# Changing a minibinder against a Seleniivibrio NifX family protein

The target was a putative Fe-Mo cluster-binding NifX family protein from Seleniivibrio.

Target sequence: MKLCFPVDAFQGMKSVITHHFGAAPCFITYETDTNEAGLIYAQDLQTSGSCNPSIELANQGVEVVITGGIGPGALHKLMDHGVHVFQAKDGIVENDLENYRKGCLSVYGYDQGKCDCNG

Starting minibinder: SSPLMRRLKRQLKRLIRRIKRLIKKTEGKNRKRLKRALNYAISAYRFAPEDNAEEVIRDLKQIIKEVEN

Predicted complex (target, then binder):
Amino acid sequence: MKLCFPVDAFQGMKSVITHHFGAAPCFITYETDTNEAGLIYAQDLQTSGSCNPSIELANQGVEVVITGGIGPGALHKLMDHGVHVFQAKDGIVENDLENYRKGCLSVYGYDQGKCDCNG
Amino acid sequence: SSPLMRRLKRQLKRLIRRIKRLIKKTEGKNRKRLKRALNYAISAYRFAPEDNAEEVIRDLKQIIKEVEN
């Protein structure tokens, strides 16, 4: 299963998960079947012909997003594309990966989300 | 897992089946609402803690009620 964490800056698995999914400069991916981490820069999603990071992450096989915050538009687009969205609890990628594995993360509601992303 | 969590997962599984049936016979904005409700329900079924699962179940029942009215 391919997980995705929007982060404020790349610091590997110790990166800080952002409260602003739509404005994240990069995304850490993690494959739970292989334990392999990866990195996606937001600018590379834009050059894929779409201005929507939610859709492009789904197209790259992301199945789960774990974020500190997300606007309702981005949340709905992730949900529309079969991506499941969870609230970050600790705020550090490796710690919230463990919280996800333990079933300790709450699900974002379909009407919930913080709309911080005008740009 | 607890007897409560097993009961909540059975409720979520029933709601998932009901939402799938409703999607097949619903069009427009309500179909989009139901597809998002399905995503929400599946997320909770797989990984939510007990108190969050109870919250999700309440939300799903309300969504179904609103769509069916």

All structures described here were computed, as was every verdict on whether a change strengthened, weakened or preserved binding; nothing was measured.

## Round 1: S43N

S43, in the binder's second helix, hydrogen-bonded to the target's H84 and lay against both that histidine and V107. Replacing it with asparagine was predicted to destabilize the complex severely.

The variant could not be placed on the target with confidence, so it had no contacts worth interpreting. Asparagine can form hydrogen bonds too, but it is bulkier than serine, and the likely trouble was a lack of room. The starting design remained the incumbent.

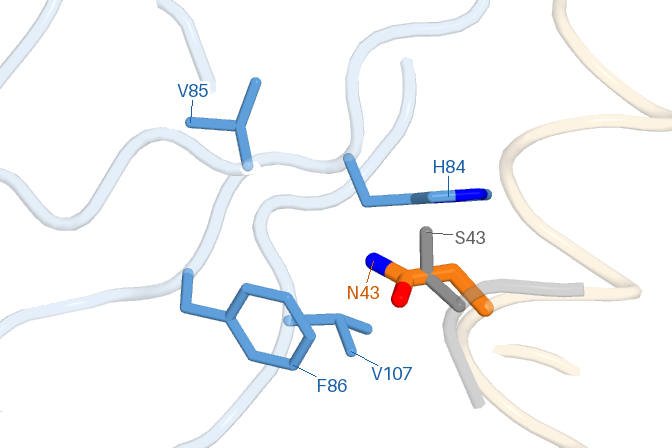
S43N beside the target's H84, V85, F86 and V107, with the old side chain in gray, the new one in orange and target residues in blue. The close-ups each come from a single predicted structure, whose polar contacts are dashed; the discussion ignores those that don't recur across predictions.

## Round 2: S43I

The same serine, with its hydroxyl on the target's H84 and its side against V107, was changed to isoleucine. Predicted affinity decreased sharply, and the change was discarded.

Again no reliable binding mode emerged. A hydrophobic side chain might have suited the neighboring valine, but isoleucine branches close to the backbone and offers the histidine no hydrogen bond. Crowding was the simplest explanation shared with asparagine.

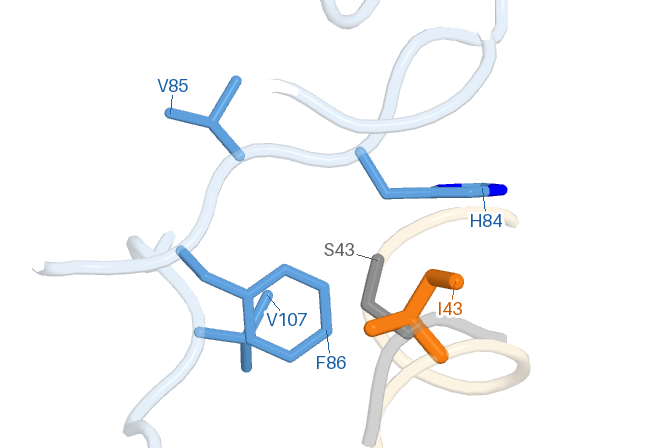
S43I with the target's H84, V85, F86 and V107.

## Round 3: E55K

E55, in the binder's third helix, only grazed the target's Q112. With lysine in its place, predicted affinity increased, and E55K became the incumbent.

The lysine made equally little contact with Q112, and elsewhere the backbone of the binder's N39 lost a hydrogen bond to the target's H84. Neither observation explained the gain. The target sequence has more acidic than basic residues, so reversing a negative charge at the edge of the interface may have improved longer-range electrostatics.

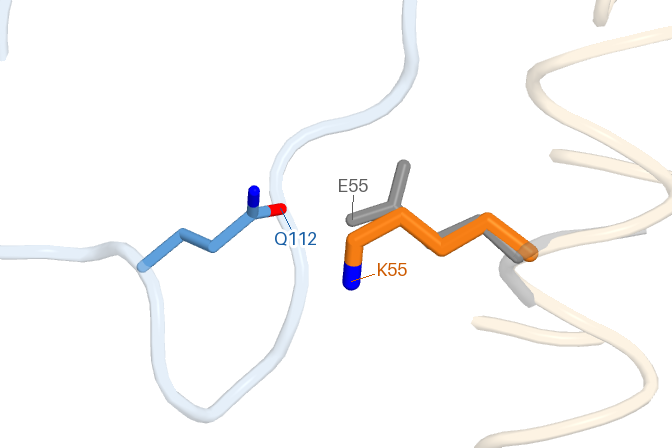
E55K near the target's Q112.

## Round 4: R36L

The binder's R36 reached from the second helix to a helix of the target, where it formed a salt bridge with D80, hydrogen-bonded to H76 and rested against H76 and M79. The change to leucine was predicted to destabilize the complex and was not kept.

Leucine still touched H76 and M79 and added the target's Y110, while the binder's N39 gained a hydrogen bond to the M79 backbone. But the salt bridge and the hydrogen bond to H76 were gone. Leucine could stand in for the aliphatic stem of arginine, yet the charged tip was apparently worth more than the new contacts.

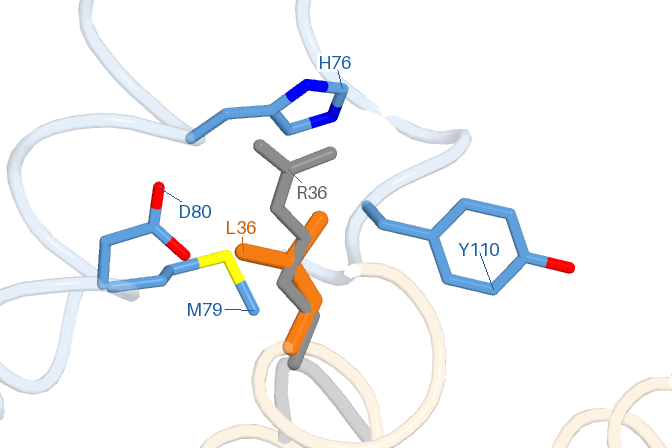
R36L among the target's H76, M79, D80 and Y110.

## Round 5: S43L

Leucine was tried in place of the binder's S43, which still sat against the target's V107 and hydrogen-bonded to H84. The result was a large decrease in predicted affinity, leaving the incumbent unchanged.

This variant had no dependable docked structure either. Leucine branches farther from the backbone than isoleucine, so branching close to the helix could not be the whole problem. Polar or not, each replacement was larger than serine, which suggested that the helix approached the target too closely here to take extra volume.

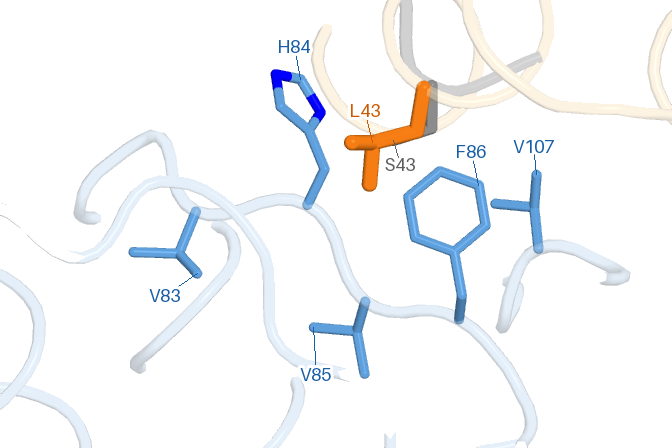
S43L laid onto the earlier design's pose, with the target's V83, H84, V85, F86 and V107.

## Round 6: N39Q

N39, a turn before S43 on the binder's second helix, leaned on the target's M79 and hydrogen-bonded to the backbone of V83. Lengthening it to glutamine was predicted to stabilize the complex, and the change joined E55K in the incumbent.

Q39 kept those interactions, settled against G82, and added hydrogen bonds to the G82 backbone and to H84. The extra methylene probably let the amide reach more of the loop leading into the target's H84 strand.

The surroundings shifted as well. The binder's R46 gained a hydrogen bond to H84, its Y40 met the target's Y110, and its F47 gained contact with H84 while leaving M1. The binder's I42 drew away from H84. Some of the benefit may have come from this resettling.

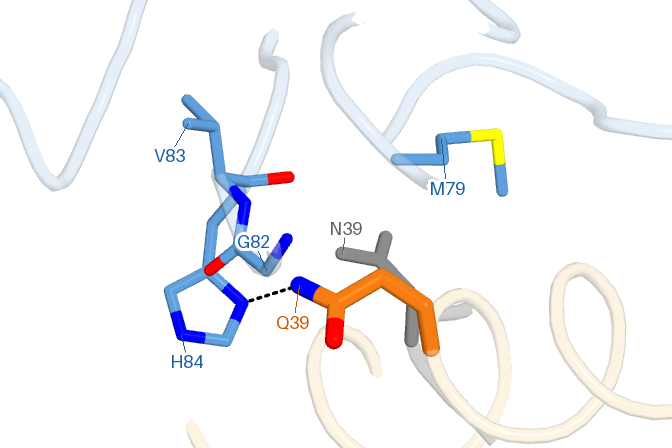
N39Q alongside the target's M79, G82, V83 and H84.

## Round 7: A53K

A53, in the binder's third helix, had no lasting contact with the target. Predicted affinity increased when it became lysine, so the incumbent now carried E55K+N39Q+A53K.

K53 did not engage the target either. The binder's P49, in the preceding loop, came to rest on the target's C104, while the binder's Y40 lost its contact with Y110. A small adjustment of the loop or attraction to the acidic target could have contributed, but the contacts did not establish a cause.

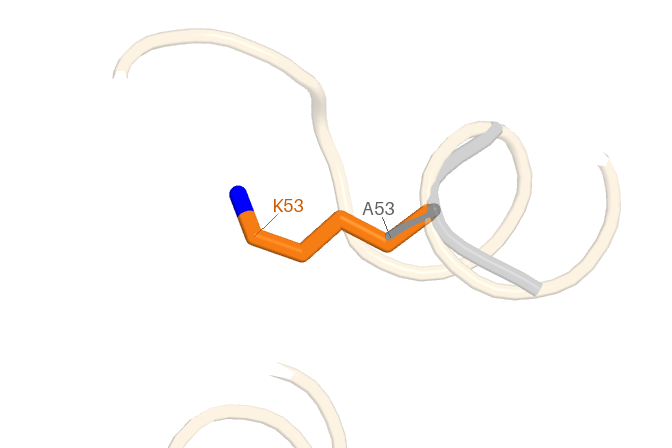
A53K, with no target residue close enough to be drawn.

## Round 8: K61E

K61 lay farther along the binder's third helix and made no regular contact with the target. Reversing its charge with glutamate left predicted affinity essentially unchanged, and the incumbent was retained.

E61 also stayed clear of the interface. This put a limit on the electrostatic reading of the earlier lysines: if charge mattered, its location probably mattered more than the binder's total.

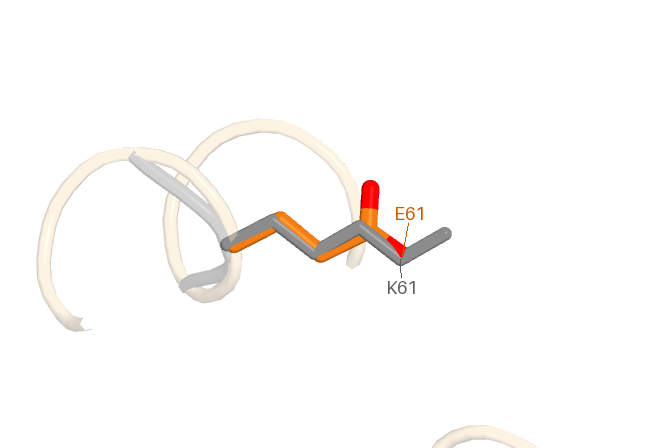
K61E, with no target residue within drawing range.

## Round 9: T26S

The binder's T26 was a loop residue after the first helix, with no sustained hold on the target. Serine there was predicted to neither stabilize nor destabilize the complex appreciably, and it was not adopted.

S26 remained out of contact, so the missing methyl group presumably mattered little. A salt bridge appeared between the binder's R33 and the target's D111, but brought no evident benefit.

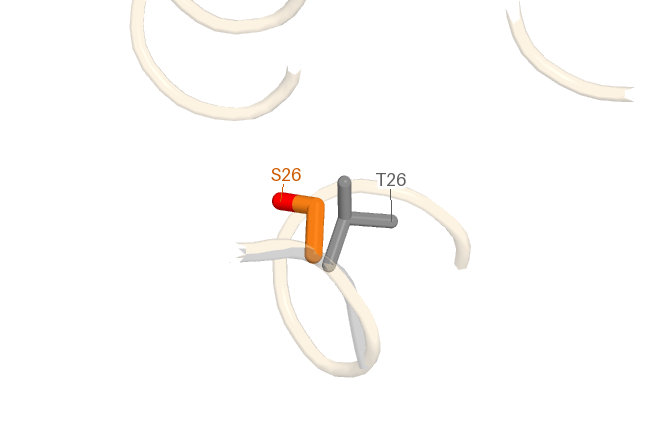
T26S, with no target residue near enough to show.

## Round 10: Q11R

Q11, in the binder's first helix, formed no persistent interaction with the target. With arginine substituted, predicted affinity held about level, and the incumbent stood.

The arginine found no partner on the target. As with K61E, altering charge away from the interface seemed to count for little.

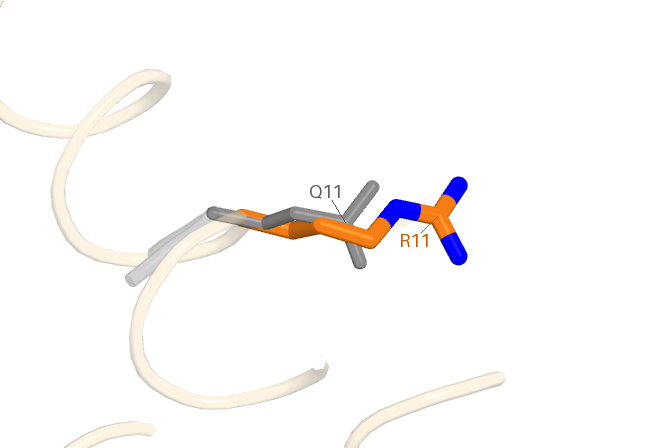
Q11R, with no target residue close enough to appear.

## Round 11: P49W

P49, in the loop between the binder's second and third helices, rested against the target's C104. Tryptophan at this position was predicted to destabilize the complex greatly and was rejected.

The modelling gave no trustworthy arrangement of the two chains. Proline is compact and restrains the backbone, whereas tryptophan removes that restraint and brings a large ring. A clash with the target's loop, a change in the shape of the binder's loop, or both could have been responsible.

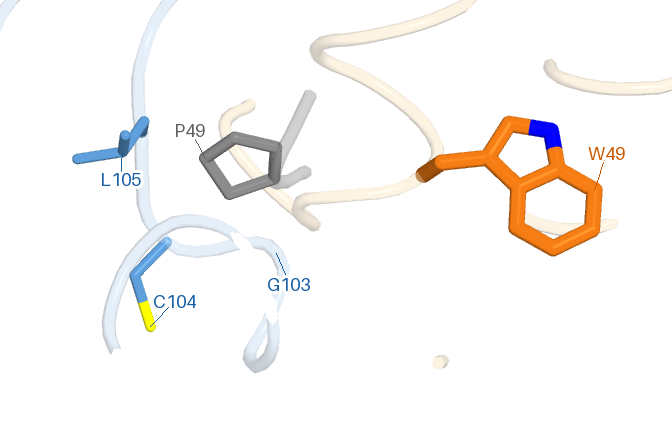
P49W superimposed on the earlier design's pose, next to the target's G103, C104 and L105.

## Round 12: E27S

E27, in the loop after the binder's first helix, had no consistent partner on the target. Changing it to serine made no real difference to predicted affinity, so the glutamate stayed.

S27 was likewise uninvolved at the interface. Together with T26S, this suggested that this stretch of loop tolerated modest changes, including the loss of a charge.

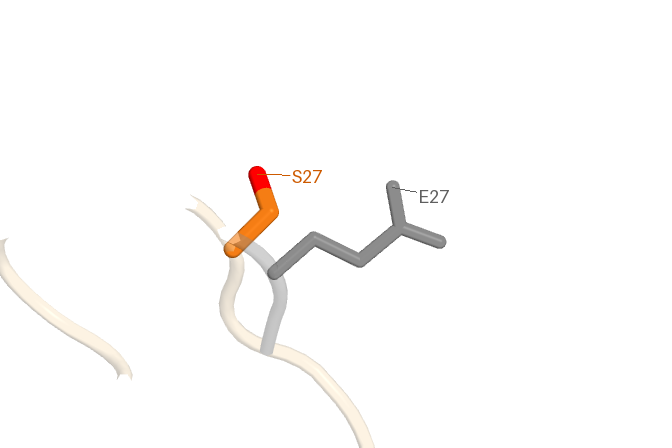
E27S, with no target residue in drawing range.

## Round 13: Q39E

The binder's Q39 lay over the target's M79 and G82, hydrogen-bonding to H84 and to the backbone of G82 and V83. On changing it to glutamate, predicted affinity decreased steeply, and glutamine was kept.

The variant's position on the target was too uncertain to read. Glutamate is nearly the same shape as glutamine, which pointed to chemistry as the cause. An amide can donate hydrogen bonds to backbone carbonyls, while a carboxylate cannot, and would probably have placed a partly buried negative charge against them. That would also fit asparagine, a shorter amide, having been workable here.

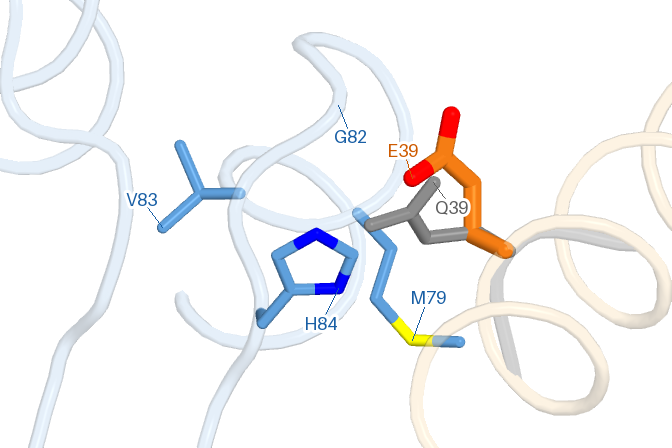
Q39E laid onto the earlier design's pose, with the target's M79, G82, V83 and H84.

## Round 14: R46A

R46, near the end of the binder's second helix, only brushed the target's M1 and H84 in the incumbent. Trimming it to alanine was predicted to destabilize the complex heavily, and the change was dropped.

No credible bound structure was obtained, and the arginine's faint contacts did not explain so large an effect. It had hydrogen-bonded to H84 in the round 6 model, so it may have done so intermittently, or its charge may have helped orient the binder. Sparse contacts were evidently no guarantee that a residue was dispensable.

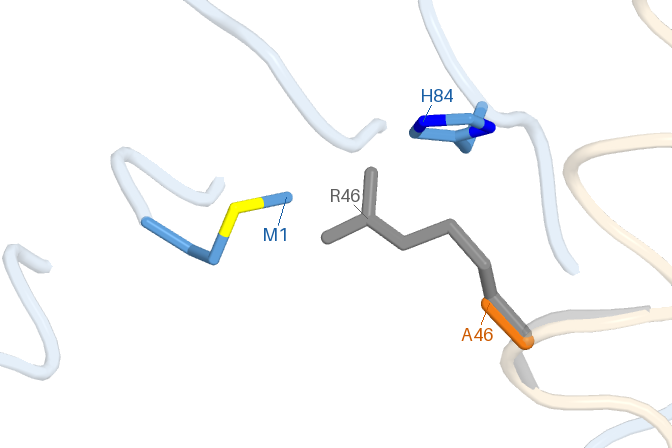
R46A placed on the earlier design's pose, near the target's M1 and H84.

## Round 15: R33Y

R33, early in the binder's second helix, hydrogen-bonded to the target's Y110. Predicted affinity was much the same with tyrosine, which was not carried forward.

Y33 preserved a hydrogen bond to Y110 and also lay against it, and the binder's Y40 regained contact with the same residue. The added packing may merely have offset the loss of the charge, or this edge of the interface may have contributed little.

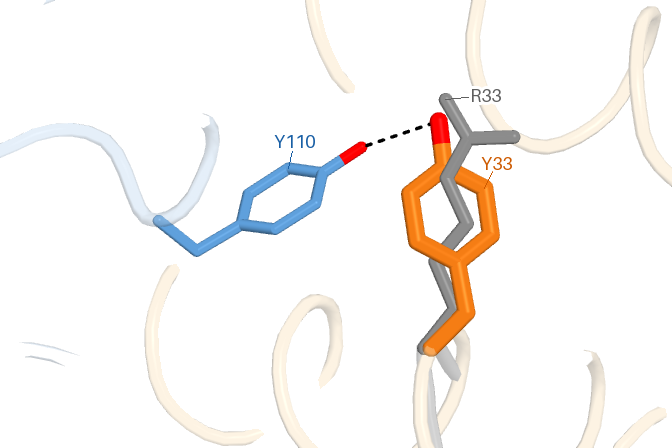
R33Y beside the target's Y110.

## Round 16: A48S

A48, in the binder's loop just before P49, made only glancing contact with the target's G103, L105 and V107. With serine there, predicted affinity decreased, and alanine was retained.

S48 skimmed the same residues and gained no hydrogen bond to the target. The contacts alone did not explain the loss, but a hydroxyl near leucine and valine may have given up water without finding a new partner.

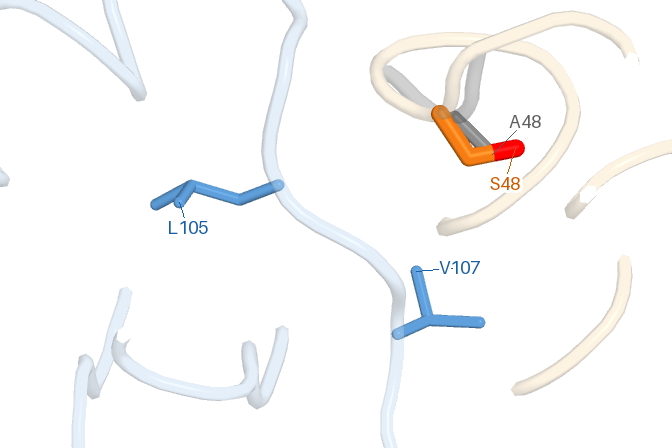
A48S near the target's L105 and V107.

## Round 17: R33K

The binder's R33, hydrogen-bonded to the target's Y110, was changed to lysine. The predicted stability of the complex was about the same, and the incumbent kept its arginine.

K33 lay against Y110 without the hydrogen bond. Since arginine, tyrosine and lysine all fared alike, neither that bond nor the positive charge appeared essential on its own.

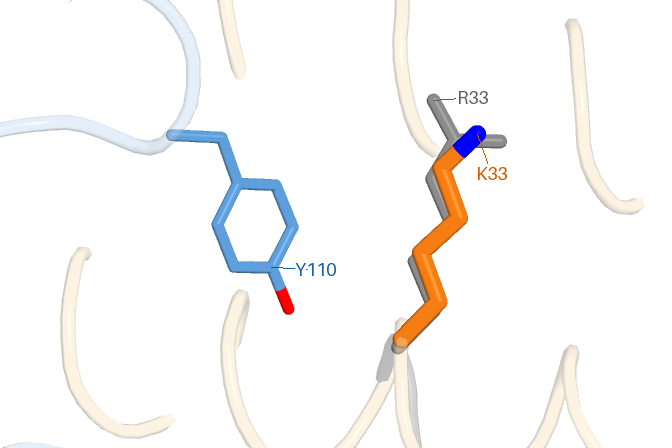
R33K beside the target's Y110.

## The final design and what the target asks of a binder

The best design overall was the incumbent from round 7, carrying E55K+N39Q+A53K. Its predicted affinity was far higher than that of the starting design, and its interface was modelled with confidence.

Final minibinder: SSPLMRRLKRQLKRLIRRIKRLIKKTEGKNRKRLKRALQYAISAYRFAPEDNKEKVIRDLKQIIKEVEN

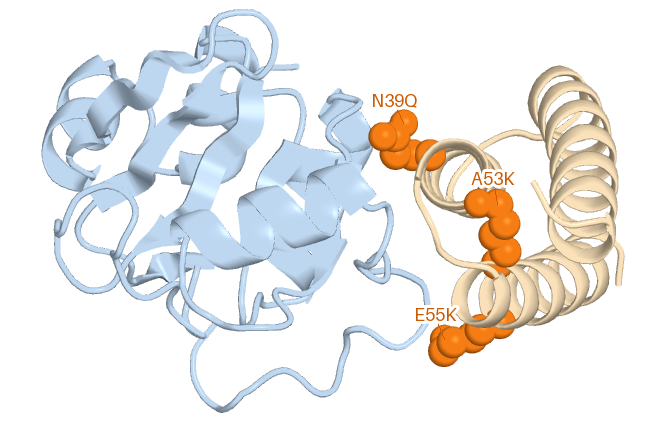
The whole final complex, with the target in pale blue, the binder in pale orange and the side chains that differ from the start as orange spheres.

The predictions favored an interface carried mainly by the binder's second helix. At position 36 they preferred arginine, able to pair with the target's D80 and H76, over a purely hydrophobic side chain. At 39 they favored a neutral amide, with glutamine long enough to reach the target's H84 and the backbone of G82 and V83. At 43 they favored a small serine, fitted against the target's H84 and V107. Arginine at 46 mattered more than its contacts suggested, and the following loop did better with a small nonpolar alanine at 48 and proline at 49.

Other contacts were present in the final model but were never tested by a change. The binder's Y40 covered the target's V107, Y108 and G109, and its F47 met H84, F86 and Y100. Its N52 lay against the target's S106 and hydrogen-bonded to the V107 backbone, and its I63 touched Y110.

At the periphery, the predictions favored lysine at binder positions 53 and 55, for reasons that remained uncertain, and were indifferent to the changes tried at 11, 26, 27, 33 and 61. They argued most strongly against extra bulk at 43, a negative charge at 39, alanine at 46 and a large aromatic at 49, and less strongly against losing the salt bridge at 36 or adding a hydroxyl at 48.